Design review of a minibinder against a DUF2262 domain

The target is a DUF2262 domain-containing protein from Gammaproteobacteria.

Target sequence: MRLIFDEQEDDWWTCTEHFIKERNETIRLTFTSEEQPSESYINKVLDKLKDIDQLALQAATEILGNYSYEHYKGLGVPEEKLEKEETPEAIFKRAELISIWFMSEECDEFELSFELPWDEYHSYDVEFENNKPLCCAVNG

Starting minibinder: SRKKLELTDEDLENLRRKYRFYVETGIDPHMVDAYARLVDALEVLRSGGEMKERHRLILERNVRSIRK

All structures and all effects of edits described here are computed predictions, not measurements.

Trial 1 is A41R, at a binder residue in helix 2 with no steady target contact. The edit is predicted to boost binding and becomes the current lead. Arg41 finds no steady partner either, and contacts lapse elsewhere, including binder Arg61's salt bridge to target Asp125. Positive charge may suit this acidic surface, but the contacts do not explain the gain.

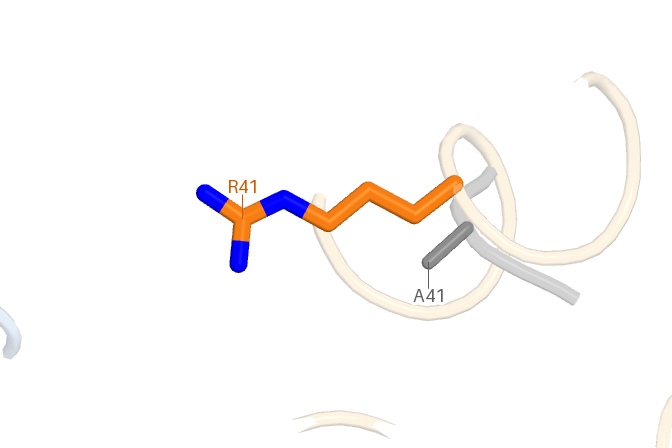
A41R, with no target residue near enough to draw; close-ups show old side chains in gray, new ones in orange and target residues in blue. Each close-up shows one of several predicted models, with close polar atoms joined by dashes; the text counts only contacts that most of the models share.

Trial 2 is L57T in helix 3, where Leu57 rests against target Trp101 and Met103. Predicted binding falls sharply, and the edit is dropped. The binder can no longer be placed reliably, so no contacts are available to explain why.

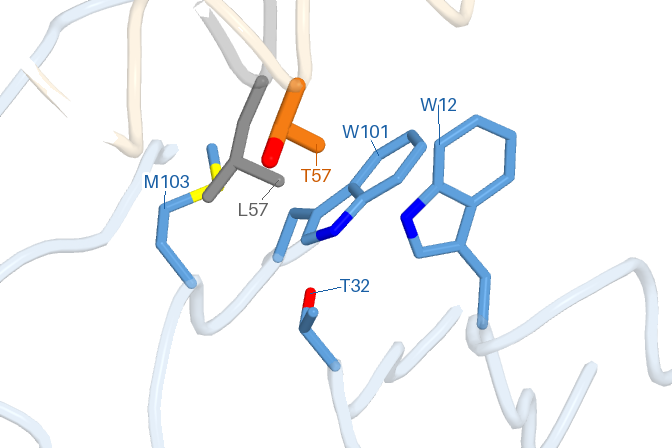
L57T beside target Trp12, Thr32, Trp101 and Met103.

Trial 3 is A34T in helix 2, where Ala34 grazes target Val138 and Asn139. There is reason to expect neither stronger nor weaker binding, so the current lead stands. Thr34 hydrogen-bonds to the Val138 backbone and binder Arg61 regains target Asp125, apparently to little net effect.

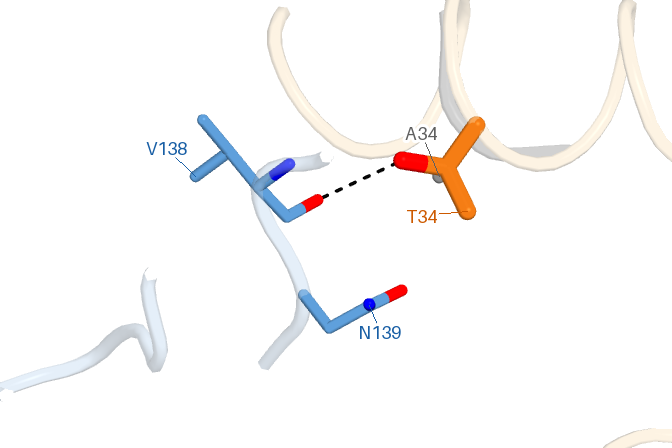
A34T beside target Val138 and Asn139.

Trial 4 is A34T/E60L, pairing the same edit with one at Glu60, a helix 3 residue without a steady target partner. The binder is predicted to hold on more tightly than the current lead, and both edits are kept. Thr34 repeats its hydrogen bond, while Leu60 lies against target Trp12. Since A34T alone is neutral, covering that aromatic ring with a nonpolar side chain probably makes the difference, though Leu60 may need Thr34 alongside it.

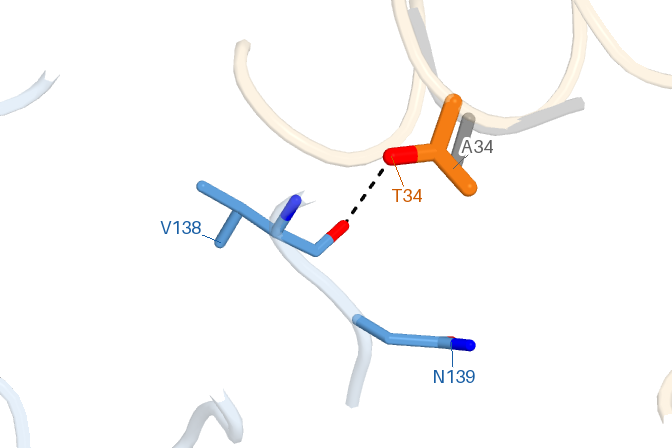
The A34T edit of trial 4 beside target Val138 and Asn139.

Trial 5 is N14S in helix 1, where Asn14 makes no lasting target contact. The edit appears neutral in the prediction and is not kept. Ser14 also stays off the target, and binder Asn62 loses its hydrogen bond to target Asn139 at no evident cost.

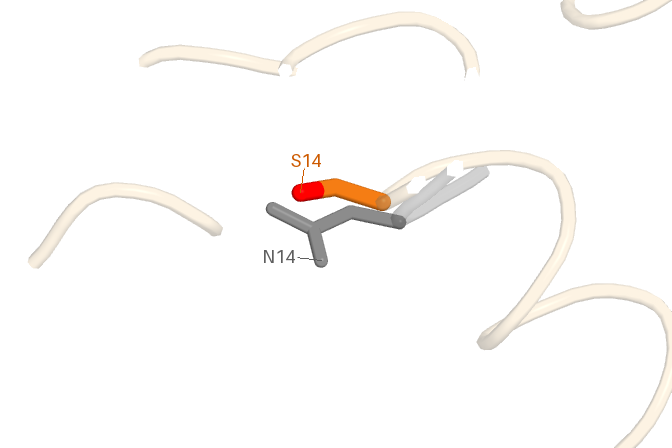
N14S, with no target residue near enough to draw.

Trial 6 is I58R in helix 3, where Ile58 touches target Trp101, Met103 and Glu127. Predicted binding is greatly reduced, so Ile58 stays. Arg58 keeps those neighbors and adds salt bridges to target Glu111 and Glu127. These perhaps cannot repay the cost of putting a long, charged side chain in a partly nonpolar site.

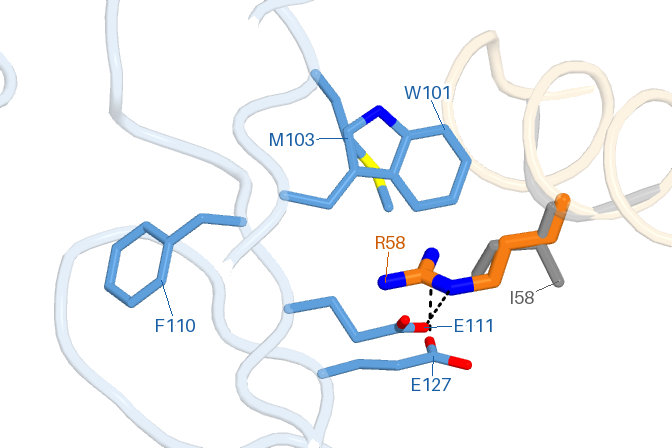
I58R among target Trp101, Met103, Phe110, Glu111 and Glu127.

Trial 7 returns to L57T, with Leu57 now touching target Thr32, Trp101 and Met103. There is reason to expect stronger binding, and the edit joins the current lead. Thr57 retains Trp101 and Met103, binder Glu53 settles against Met103, and binder Arg41 now forms a salt bridge with target Glu127. The smaller side chain may let the helices seat differently. Only A34T/E60L separates this design from that of trial 2, so the effect of threonine seems to depend on one or both of those edits.

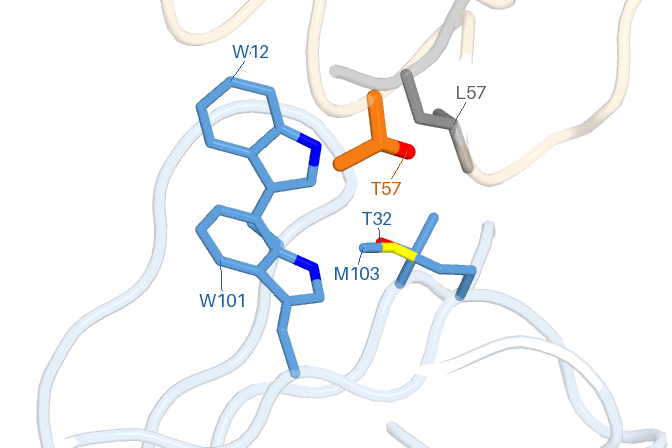
L57T in trial 7 beside target Trp12, Thr32, Trp101 and Met103.

Trial 8 is R2F/R41Q. Arg2, in the binder's opening loop, hydrogen-bonds to the backbone of target Asp10, Ser33 and Glu34, while Arg41 pairs with target Glu127. The binder is predicted to hold on more loosely than the current lead, and neither edit is kept. Phe2 leans on target Asp11 and Glu34 without those hydrogen bonds, and Gln41 leaves Glu127 to binder Arg37. Either loss could matter, and the trial cannot separate them.

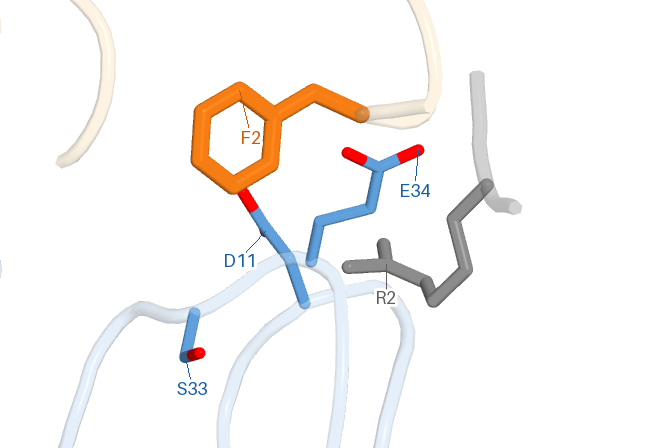
R2F beside target Asp11, Ser33 and Glu34, with the old binder laid onto the new pose.

Trial 9 is T57Y/I58R. Both old residues touch target Met103, with Thr57 also meeting target Trp101 and Ile58 target Glu127. The pair is predicted to compromise binding severely and is discarded. No reliable bound arrangement emerges. Two large side chains may crowd this patch, and I58R has already proved costly alone.

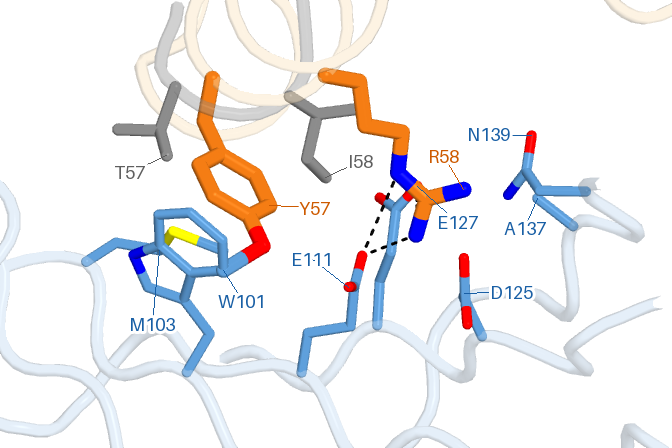
T57Y/I58R among target Trp101, Met103, Glu111, Asp125, Glu127, Ala137 and Asn139.

Trial 10 is H30I/E53K. His30 in helix 2 hydrogen-bonds to target Tyr72 and touches Val138, while Glu53 in helix 3 lies against target Thr32 and Met103, near the like-charged Asp11. Predicted binding is essentially unchanged, and the current lead stands. Ile30 contacts target His122 and Val138, and Lys53 forms salt bridges with target Glu106 and Asp108 and hydrogen bonds with Ser104 and Glu109. Losing the Tyr72 bond may offset these gains, or both edits may matter little.

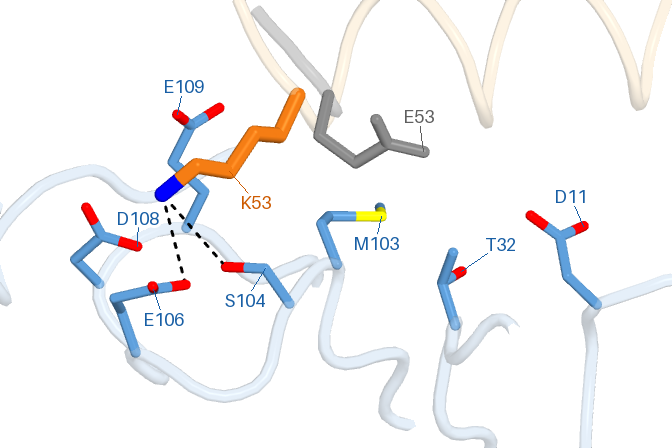
E53K among target Asp11, Thr32, Met103, Ser104, Glu106, Asp108 and Glu109.

Trial 11 is L60V, shortening the side chain that covers target Trp12. There is reason to expect about the same binding, and Leu60 stays. Val60 still reaches the ring, which suggests that nonpolar contact matters more here than exact length.

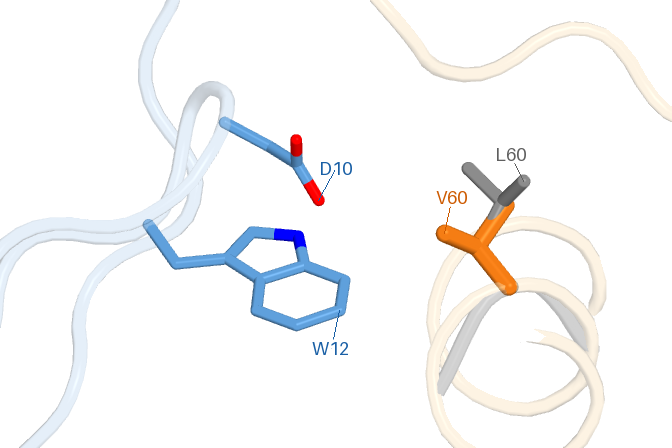
L60V beside target Asp10 and Trp12.

Trial 12 is R41A, restoring the starting residue where Arg41 pairs with target Glu127. The binder is predicted to hold on far more loosely than the current lead, so Arg41 stays. Ala41 has no steady target contact, and binder Ile58 slips off target Met103. The arginine now seems to help seat helix 3 as well as supplying a salt bridge.

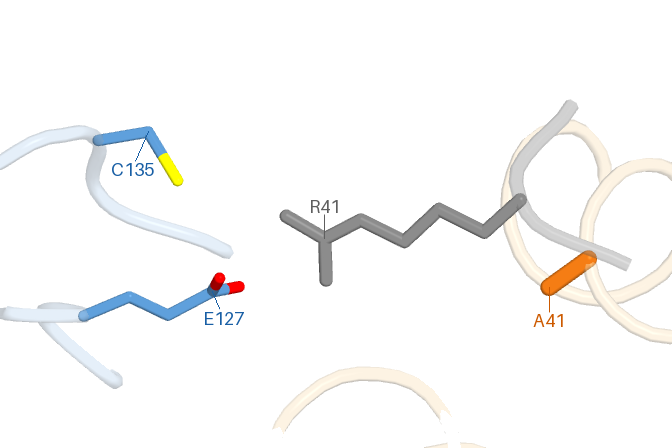
R41A beside target Glu127 and Cys135.

Trial 13 is L5M/E53D. Leu5 in the opening loop rests on target Asp10, and Glu53 touches target Thr32 and Met103 near Asp11. The pair is predicted to be neutral and is not carried forward. Met5 only brushes Asp10, while Asp53 meets target Met103 and Ser104, close to Glu106 and Glu109. One charge repulsion may simply replace another.

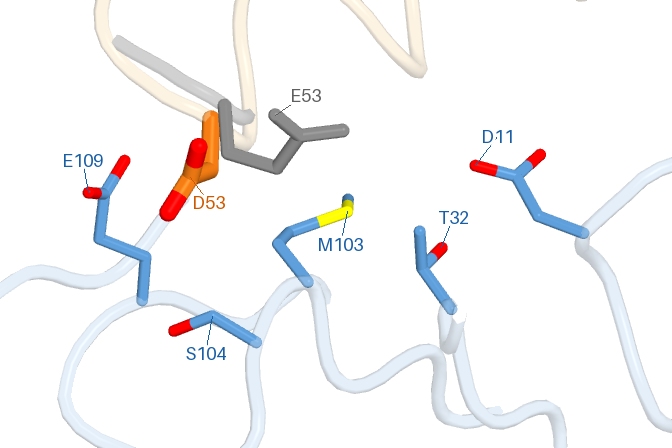
E53D among target Asp11, Thr32, Met103, Ser104 and Glu109.

Trial 14 is R61K in helix 3, where Arg61 lies on target Trp101 and forms salt bridges with Glu111 and Asp125. Predicted binding is reduced, and the edit is dropped. Lys61 keeps Trp101 and Glu111 and touches target Trp12, but loses Asp125. Binder Arg54 also loses its bridge to target Glu129. Arginine's broad guanidinium group probably spans the neighboring acids better than lysine's amine can.

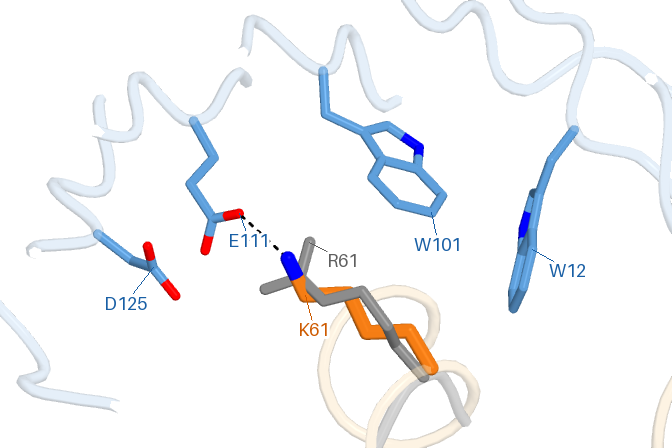
R61K among target Trp12, Trp101, Glu111 and Asp125.

Trial 15 is T57Y alone, at the threonine facing target Trp101 and Met103. There is reason to expect much weaker binding, so Thr57 stays. The predicted complex is too uncertain to yield contacts. Since leucine and threonine can each fit here in some context, tyrosine may simply be too bulky.

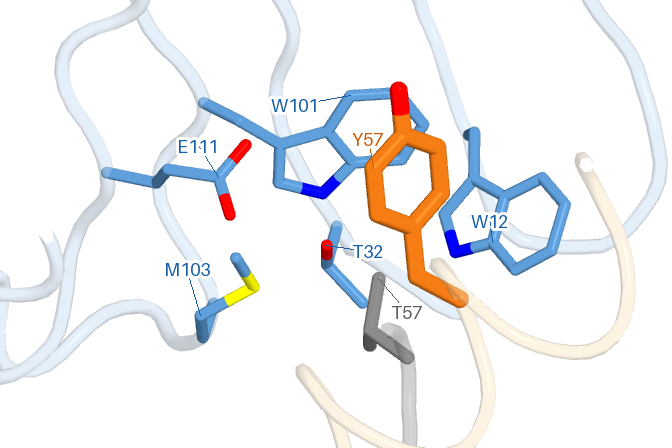
T57Y among target Trp12, Thr32, Trp101, Met103 and Glu111.

Trial 16 is R41K, again at the arginine paired with target Glu127. The binder is predicted to hold on more loosely than the current lead, and the edit is dropped. Lys41 makes no steady target contact, binder Arg54 loses target Glu129, and binder Ile58 loses target Met103. The penalty is milder than with alanine, suggesting that charge helps but that the salt bridge needs arginine's reach and shape.

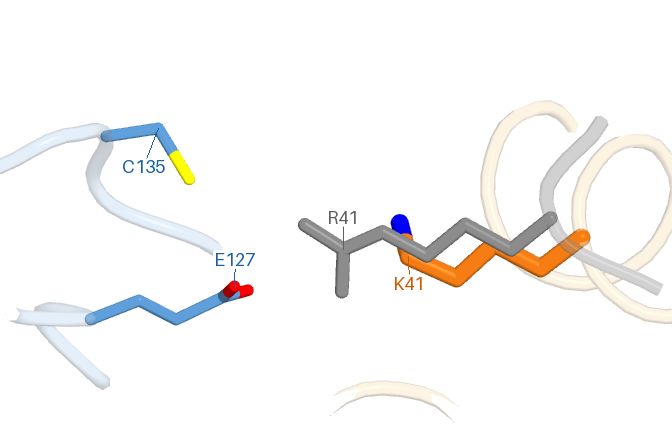
R41K beside target Glu127 and Cys135.

The best design overall comes from trial 7 and carries A34T/A41R/L57T/E60L. It is predicted to bind far better than the start, with a confidently modelled interface.

Final minibinder: SRKKLELTDEDLENLRRKYRFYVETGIDPHMVDTYARLVDRLEVLRSGGEMKERHRTILLRNVRSIRK

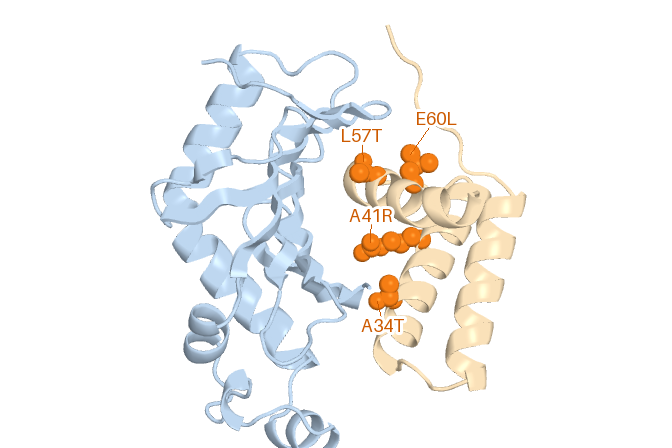
The final complex, with the target pale blue, the binder pale orange and side chains that differ from the start as orange spheres.

The predictions favor a binder that covers target Trp12, Trp101 and Met103 with modestly sized side chains and meets the surrounding acids with arginines. On the binder, that means isoleucine at 58, leucine or valine at 60, and threonine at 57 once Thr34 and Leu60 are present. Arginine is preferred even over lysine at 41, facing target Glu127, and at 61, facing target Glu111 and Asp125. Binder Arg54 and Arg64 add further salt bridges and Arg2 bonds to the target backbone, though none is tested alone.

The edits tried at binder positions 5, 14, 30 and 53 make little net difference. The predictions disfavor tyrosine at 57, arginine at 58 despite its added salt bridges, and giving up either Arg41 or Arg61.